Reshaping a nanobody against ABC-three component system middle component 7

The surface covered by this nanobody was a largely hydrophobic helical face, bordered by short strands and several glutamates. It belongs to the target, ABC-three component system middle component 7 from Bacillota. All structures were modelled, and effects on binding were judged by computer rather than measured.

Target sequence: MKLPNKVTPFKESIIAKFVPVLDKLRSESLSPSELYKAVKTKVNGISEFMEILVCLFLLEKIELAEHEEVIQYVKDDKE

Starting nanobody: QVQLQESGGGLVQAGGSLRLSCKASGITLGGSLLTWYRQAPGKERELVALIFSRGLYLTVDSVKGRFTISRDNVQNTVYLEMNNLKPEDTAVYYCNAADTAEGRQYWGQGTQVTVSS

Predicted starting complex, target first:
């Protein structure tokens, strides 16, 4: 597992919050703003949300679908 | 060797404007997630703005409406336009490129922005 060095102090502070973001993206691809609105209650403000996006991008779990300007979940097995 | 080089910092009066630039060499920024961070004396480095390819971007609430992140993939450069600057914006500003091709983040050396009242 490749974790970015930008993860906040150890423990569950930011890593545990990957799940609600990825769960939402598994169900629907969203713009960055729409995604934040959908998970706003699960993250500590926009700054933490933005850090989560950087981490998930580096882990290759999300990508930007440039033609649609939305973030989409990256499927390992091409579900 | 990958290098990110920030420029455009300096001393400015409150209410003023600056444009920071970050030019990359050794890496093509086109597919990267690009961010600006800042670190004030005695504080932890904080994310300020990020931009995806094609201009989708986010900023933190404290700079919303005042700062704009942009990218020029032809010039291999990311920008931070800072308007209506406040003393609390005083910090060293760092650019960062997240590149999945190598699974790495790259950091610049930082540029000082000082806003006097």
């Amino acid at each position: 597992m490749k974790l970015p060095n930008k993860v906040t102090p150890f423990k569950e502070s930011i890593i545990a919050k990957f799940v609600p973001v990825l769960d939402k993206l598994r169900s629907e691809s969203l713009s960055p703003s729409e995604l934040y609105k959908a998970v706003k209650t699960k993250v500590n403000g926009i700054s933490e949300f933005m850090e989560i996006l950087v981490c998930l991008f580096l882990l290759e779990k999300i990508e930007l679908a440039e033609h649609e300007e939305v973030i989409q979940y990256v499927k390992d097995d091409k579900e | 060797q990958v290098q990110l080089q920030e420029s455009g910092g300096g001393l400015v009066q409150a209410g003023g404007s600056l444009r920071l630039s970050c030019k990359a060499s050794g890496i093509t920024l086109g597919g990267s997630l690009l961010t600006w961070y800042r670190q004030a004396p005695g504080k932890e480095r904080e994310l300020v703005a990020l931009i995806f390819s094609r201009g989708l971007y986010l900023t933190v609430d404290s700079v919303k409406g005042r700062f704009t992140i942009s990218r020029d993939n032809v010039q291999n450069t990311v920008y931070l336009e800072m308007n209506n600057l406040k003393p609390e914006d005083t910090a060293v500003y760092y650019c960062n490129a997240a590149d999945t091709a190598e699974g790495r983040q790259y950091w610049g050396q930082g540029t000082q922005v000082t806003v006097s009242s």

Numbering runs sequentially along each chain, with no antibody scheme. Each round changed the baseline, the best design up to then. Swapped residues always belong to the binder, and the residues they touch belong to the target.

Round one tried Leu56Lys + Leu58Thr + Ala98Gly + Asp99Glu. In CDR2, Leu56 lay against Pro32 and Glu69, and Leu58 against Pro32, Phe49 and Met50. In CDR3, Ala98 met the target's Phe57 and Leu58, and Asp99 grazed the latter. The set was predicted to weaken binding sharply. No reliable pose emerged, perhaps because three nonpolar contacts were disturbed at once.

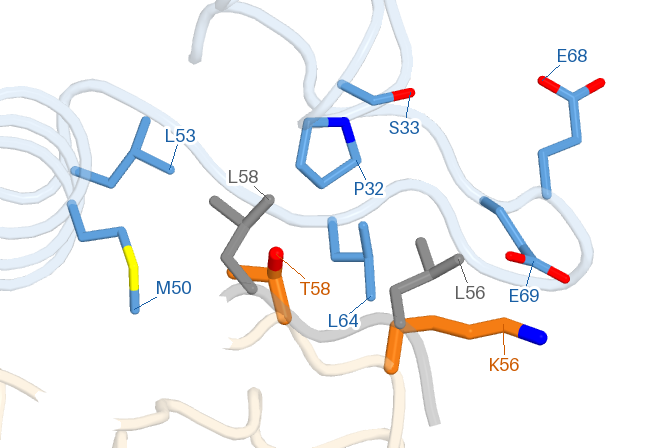
Leu58Thr and Leu56Lys near the target's Pro32, Met50 and Glu69, with old side chains gray, new ones orange and target residues blue. Each close-up shows one of several predicted models, with close polar atoms joined by dashes; only those that persist from model to model count as bonds in the text.

Next came Leu33Gly + Ser53Leu + Leu56Val + Gly103Ser. Leu33, in CDR1, rested on Val54 and Phe57, while Ser53 brushed Leu64 and Gly103 brushed Lys2 and Leu58. These swaps were expected to hurt badly. The complex could not be placed with confidence; glycine may have left a hole over the helix.

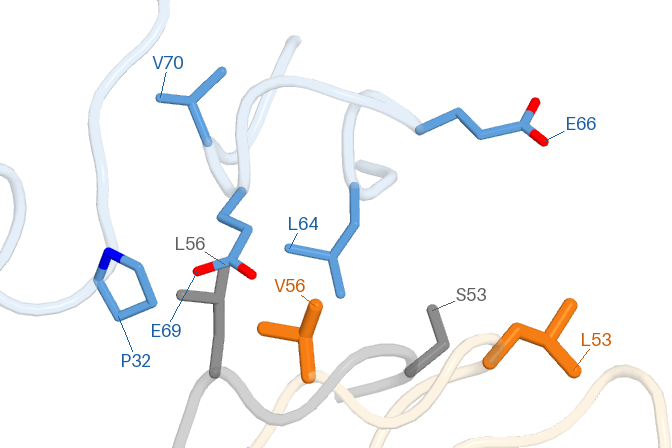
Leu56Val and Ser53Leu beside the target's Pro32, Leu64 and Glu69.

Round three combined Thr35Val + Phe52Val + Ser53Lys + Arg54His. Thr35 grazed Val54, Phe52 covered Pro32, Leu64 and Ile71, and Arg54 leaned on Glu66. Binding was predicted to weaken greatly. Val52 reached Phe57 and Leu64 but missed Pro32 and Ile71, His54 found no steady partner, and Thr100 left Glu60. The lost packing probably outweighed a new hydrogen bond from Lys53 to the Glu68 backbone.

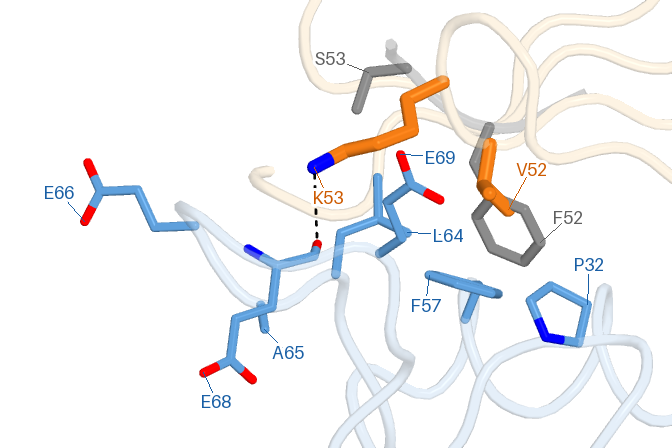
Phe52Val and Ser53Lys with the target's Phe57, Leu64 and Glu68.

Arg54Pro + Leu56Ile + Leu58Phe + Ala98Phe, in round four, replaced the contact with Glu66, both leucines on Pro32 and the alanine against the helix. A large weakening was predicted, and the pose was uncertain. All four newcomers were nonpolar, suggesting that shape mattered as well as hydrophobicity.

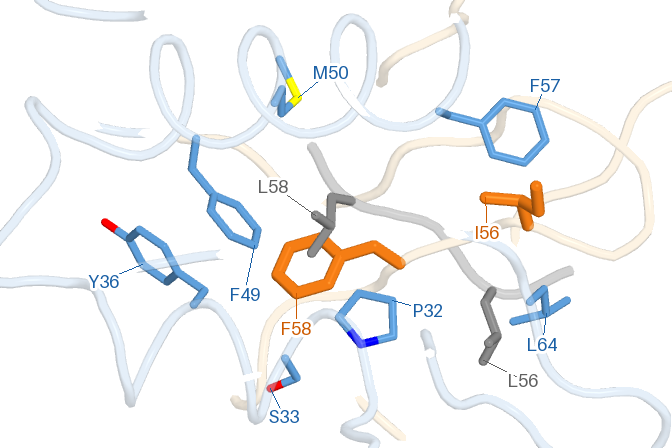
Leu58Phe and Leu56Ile near the target's Pro32, Phe49 and Met50.

Round five used Phe52Leu + Ser53Val + Leu56Lys + Ala98Tyr, changing three CDR2 residues around the target's Pro32 and Leu64, plus the alanine beside its Phe57. This was expected to hurt severely. Without a dependable pose, one could only suspect that leucine covered too little or tyrosine needed too much room.

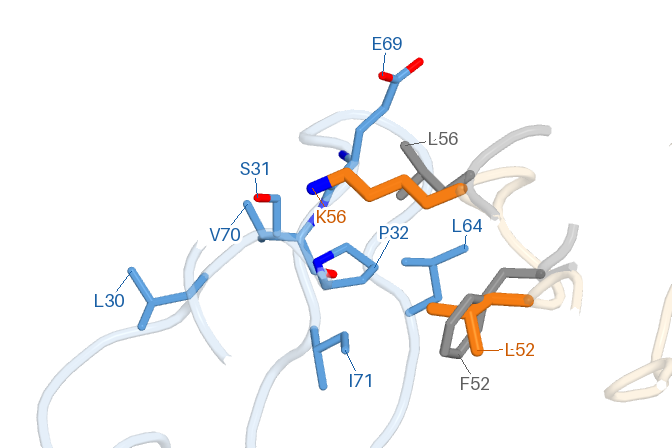
Leu56Lys and Phe52Leu, overlaid on the earlier pose, near the target's Pro32, Leu64 and Ile71.

In round six, Leu33Tyr + Phe52Val + Thr59Arg + Asp99Ser altered the residues on Val54 and Ile71, along with two light contacts, including Thr59's with Ile46 and Met50. The prediction was for much weaker binding. No trustworthy complex was modelled, though the recurrence of Val52 made it one suspect.

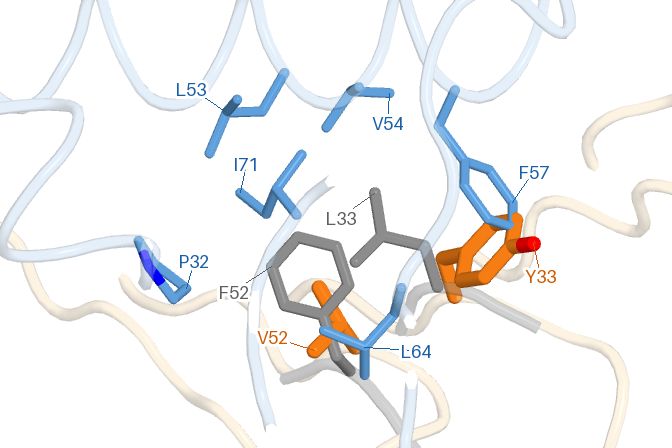
Leu33Tyr and Phe52Val, overlaid on the earlier pose, by the target's Val54, Phe57 and Ile71.

Round seven brought Ser32Phe + Leu33Gln + Ser53Val + Leu58Asn. Ser32 only skimmed Phe57, whereas the two leucines covered the helix from Phe49 to Phe57. The combination was expected to hurt heavily. The pose was again unresolved, plausibly because burying polar amides on a greasy surface is costly.

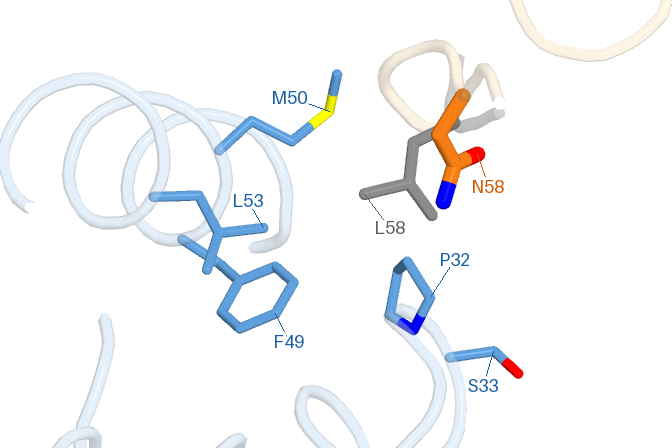
Leu58Asn beside the target's Pro32, Phe49 and Met50.

Round eight paired Ser53Gly + Tyr57Thr. Ser53 had its faint contact with Leu64, and Tyr57 had no consistent partner. The pair was predicted to strengthen binding and became the baseline. Gly53 brushed Leu64 and Glu68, Thr57 brushed Ser33, and the binder's Phe52 traded Pro32 for Phe57. Such light new contacts explained little, but glycine's flexible backbone may have let CDR2 settle differently.

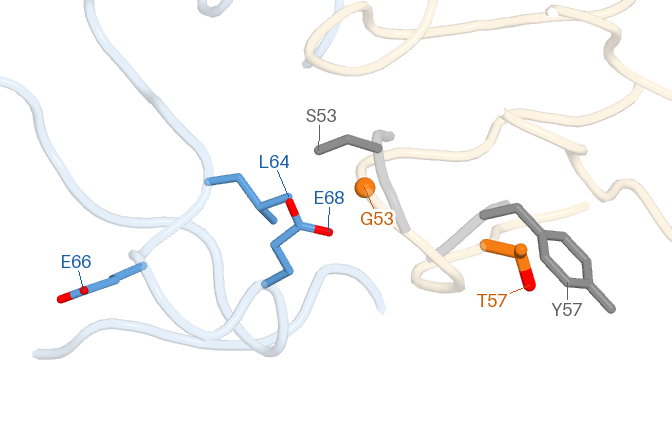
Ser53Gly and Tyr57Thr with the target's Leu64, Glu66 and Glu68.

Gly31Glu + Leu33Val + Leu50Tyr + Leu56His followed in round nine. Gly31 grazed Phe57, and the three leucines sat on Val54, Met50 and Pro32, respectively. Binding was predicted to weaken drastically. No convincing pose remained; valine may have been too short, or tyrosine too bulky against the methionine.

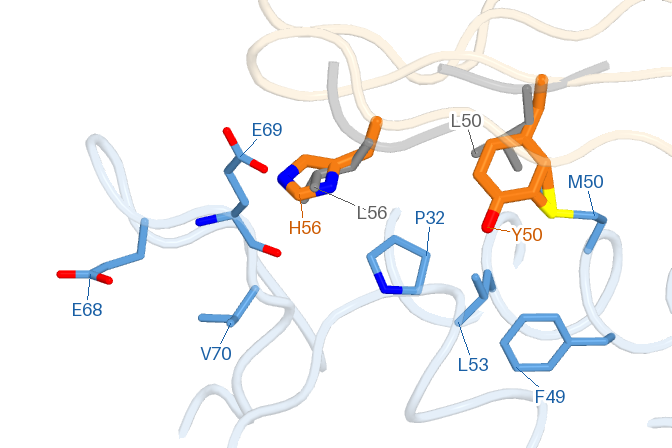
Leu56His and Leu50Tyr near the target's Pro32, Met50 and Glu69.

Round ten tested Leu33Asp + Leu56Glu + Ala98Val + Glu102Asn. Leu33 and Ala98 shared Phe57, Leu56 touched Glu69, and Glu102 held no lasting contact. The swaps were expected to hurt a great deal, and left the pose in doubt. One new acid would have faced hydrophobic residues and another a like charge, both likely penalties.

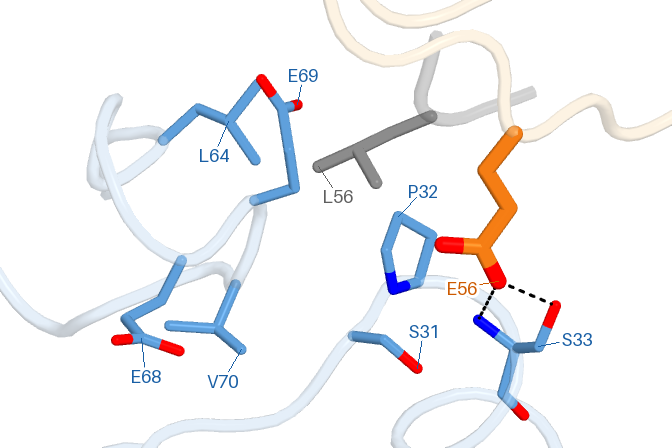
Leu56Glu beside the target's Pro32, Glu68 and Glu69.

Round eleven introduced Phe52Trp + Arg54Lys + Leu56Asn + Gly103Arg. Phe52 now lay on Phe57, Glu63, Leu64 and Ile71, and Arg54 hydrogen-bonded to the His67 backbone. Leu56 still met Pro32 and Glu69, and Gly103 skimmed Asn5 and Leu58. Together the swaps were predicted to strengthen binding, and all were carried forward. Trp52 added Ile62 to the ring's contacts. Asn56 kept Pro32 while hydrogen-bonding to Glu69 and its backbone, Lys54 grazed Glu69, and Arg103 formed a salt bridge with Glu60. A broader ring and polar partners for the acidic rim probably suited this surface, though their shares could not be separated.

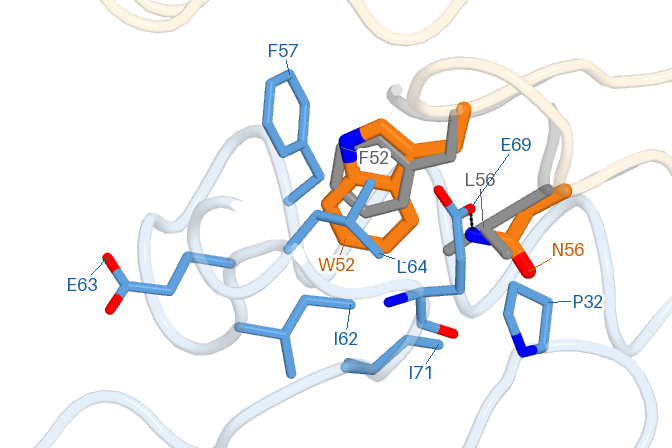
Phe52Trp and Leu56Asn among the target's Pro32, Phe57, Ile62 and Glu69.

In round twelve, Lys54Asp + Asn56Arg + Thr100Lys + Arg104His changed both residues at Glu69, the threonine on Phe57 and Glu60, and an arginine grazing Leu58. This was expected to hurt considerably. No firm pose was found. Arginine may have been too long to reproduce asparagine's hydrogen bonds, and aspartate may have repelled Glu69.

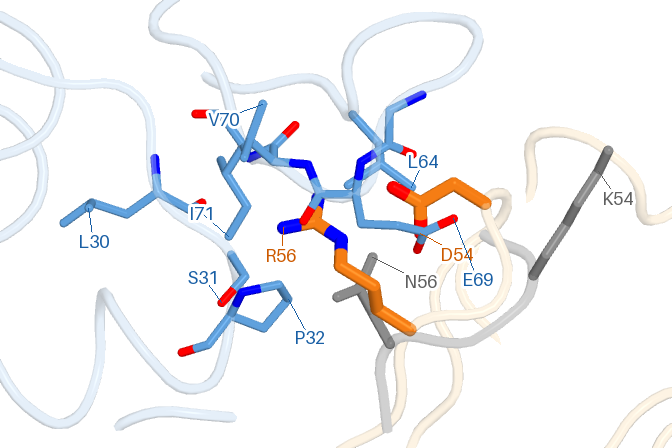
Asn56Arg and Lys54Asp, overlaid on the earlier pose, near the target's Pro32, Glu68 and Glu69.

Round thirteen made Leu33Ile + Gly55Lys + Asp99Ser + Thr100Ser. Leu33 and Thr100 sat on either Val54 or Glu60 as well as Phe57, Gly55 brushed Glu69, and Asp99 brushed Phe57 and Leu58. These swaps were expected to help, and entered the baseline. Ile33 kept leucine's partners, Ser99 stayed peripheral, and Lys55 hydrogen-bonded to Glu69 through its own backbone. Ser100 lost Glu60, and Ala98 lost Phe57. The new bond and a more positive charge facing an acidic rim may have outweighed those losses.

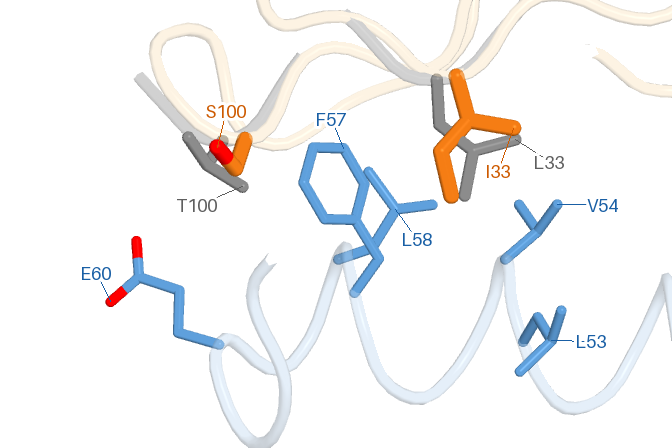
Leu33Ile and Thr100Ser by the target's Val54, Phe57 and Glu60.

Ser32Asp + Leu50Ile + Gly53Ser + Arg104Met made up round fourteen. Leu50 rested on Met50, while the others lightly touched Phe57, Leu64 and Glu69, or Leu58. Binding was predicted to weaken markedly. The contacts did not explain this: little changed, and Ser53 even gained packing and a backbone hydrogen bond at Glu68. Losing glycine's flexibility or shifting toward negative charge were possible causes.

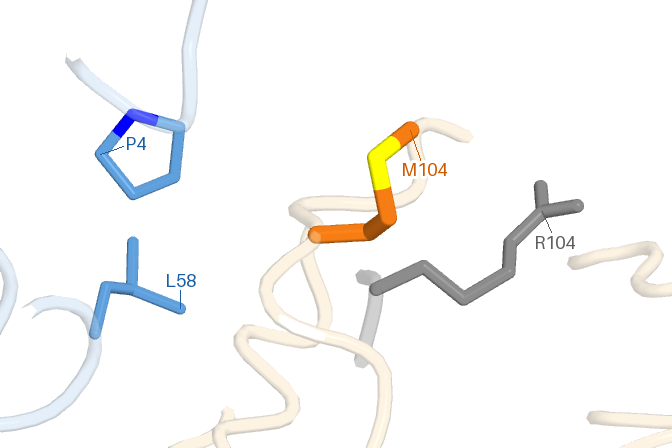
Arg104Met near the target's Pro4 and Leu58.

Round fifteen tried Leu50Ser + Ser99Gly + Ser100Gln + Arg103Tyr. Leu50 covered Met50 and Ser100 met Phe57; Ser99 grazed the helix, and Arg103 by now only skimmed Leu58 and Glu60. A steep weakening was predicted. Gln100 reached Glu63, Tyr103 lay on Glu60, and Trp52 exchanged Glu63 for Pro32 and Leu53. Ser50, however, scarcely reached Met50, a loss the added contacts apparently could not offset.

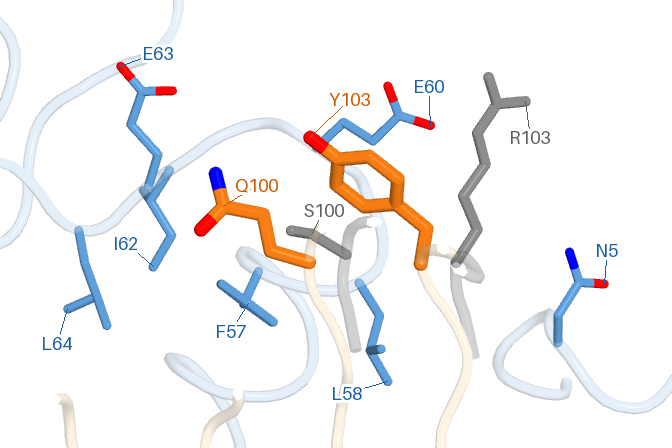
Ser100Gln and Arg103Tyr near the target's Phe57, Glu60 and Glu63, with the old binder overlaid on the new pose.

Round sixteen applied Gly31Arg + Ser32Lys + Leu58Asn + Thr59Asn. The binder's Leu58 now spanned Pro32, Ser33, Ile46, Phe49 and Met50, while the other three made glancing contacts with Phe57 or with Ile46 and Met50. The set was expected to hurt. Although Ala98 regained Phe57, Asn58 held only Ile46 and Met50, so an underfilled hydrophobic patch was the likely cost.

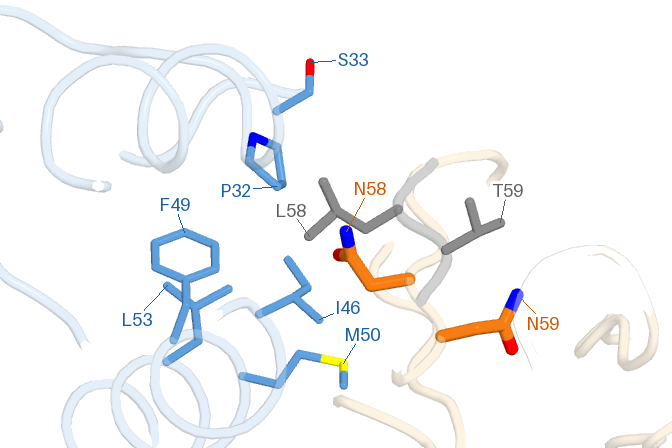
Leu58Asn and Thr59Asn with the target's Pro32, Ile46, Phe49 and Met50.

Gly31Ile + Leu58Asn + Thr59Asn + Ser100Ala, in round seventeen, revisited that patch and changed two residues at the target's Phe57. This version was predicted to weaken binding greatly. Asn58 shed the same partners, despite gains by Ala98 on Phe57 and Arg103 on Glu60. The repeat cast suspicion on the shared asparagines, but the contacts did not account for the larger drop.

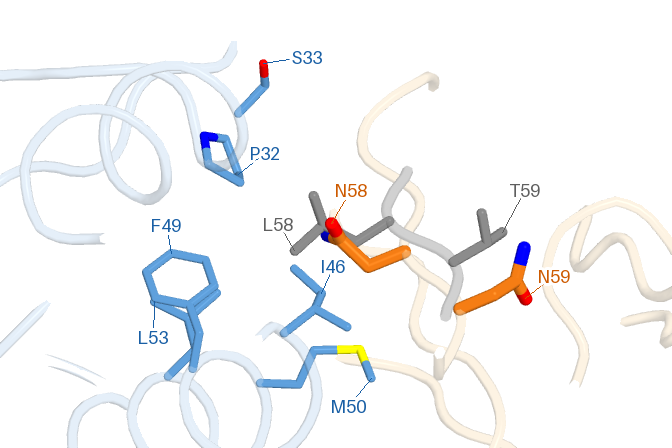
Leu58Asn and Thr59Asn near the target's Ser33, Ile46 and Met50.

Round eighteen joined Ile33Phe + Leu50Thr, replacing the residues on Val54 and Phe57 and on Met50. The pair was expected to hurt substantially. Phe33 extended to Met50 and Leu53, and Thr50 still met Met50. More contacts need not mean a better fit: the ring may have crowded the helix, or threonine covered the methionine less well.

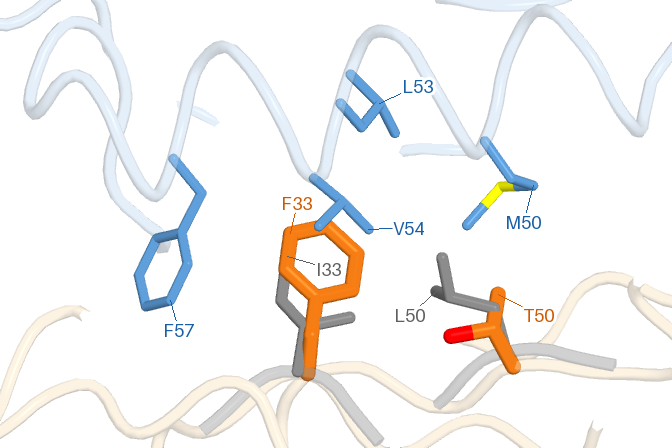
Ile33Phe and Leu50Thr against the target's Met50, Leu53, Val54 and Phe57.

Round nineteen examined Trp52His + Gly53Ile + Lys55His + Leu58Met. Trp52 stretched from Phe57 to Ile71, Gly53 grazed Leu64 and Glu69, Lys55 bonded to Glu69, and Leu58 filled the patch around Phe49. Binding was predicted to weaken strongly. His52 retained only Leu64, His55 lost the hydrogen bond, and Met58 exchanged Ser33 for Tyr36. The smaller, more polar ring probably accounted for much of the loss.

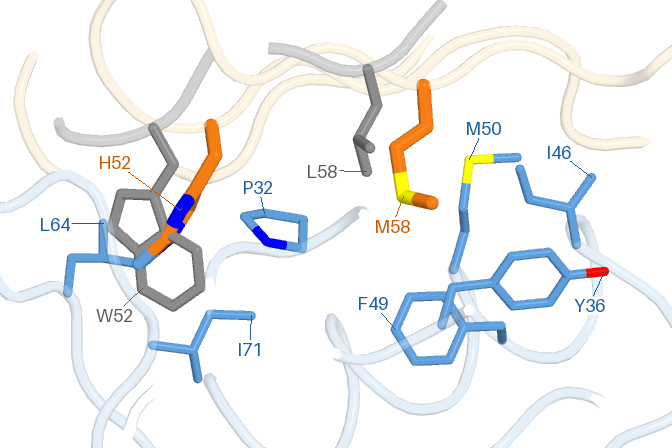
Leu58Met and Trp52His among the target's Tyr36, Phe49, Leu64 and Ile71.

The best design was therefore that of round thirteen, which also carried the swaps of rounds eight and eleven. Its interface was modelled with confidence, and it was predicted to bind far more strongly than the start.

Final nanobody: QVQLQESGGGLVQAGGSLRLSCKASGITLGGSILTWYRQAPGKERELVALIWGKKNTLTVDSVKGRFTISRDNVQNTVYLEMNNLKPEDTAVYYCNAASSAERRQYWGQGTQVTVSS

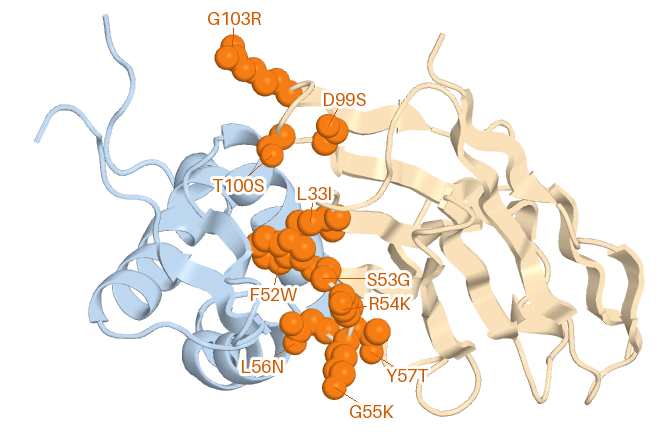
The final complex, with the target pale blue, the binder pale orange and side chains that differ from the start as orange spheres.

Because swaps always came in groups, the lessons for single positions remained inferences. The predictions favored leucine-sized aliphatic side chains over the target's helix: binder Ile33 on Val54 and Phe57, Leu50 on Met50, and Leu58 across Pro32, Phe49 and Met50. The framework's Leu47 and Val60, never varied, extended that cover, while Ala98, Ser100 and Gln105 lined the target's Phe57 and Leu58. Toward the strands, the predictions favored a broad tryptophan at binder position 52, glycine at 53, and Lys54, Lys55 and Asn56 hydrogen-bonding to the target's Glu69, the lysines through their backbones. They argued against polar or aromatic replacements at binder positions 33, 50 and 58, anything smaller at 52, bulk at 53 or 98, and acids facing the glutamate rim.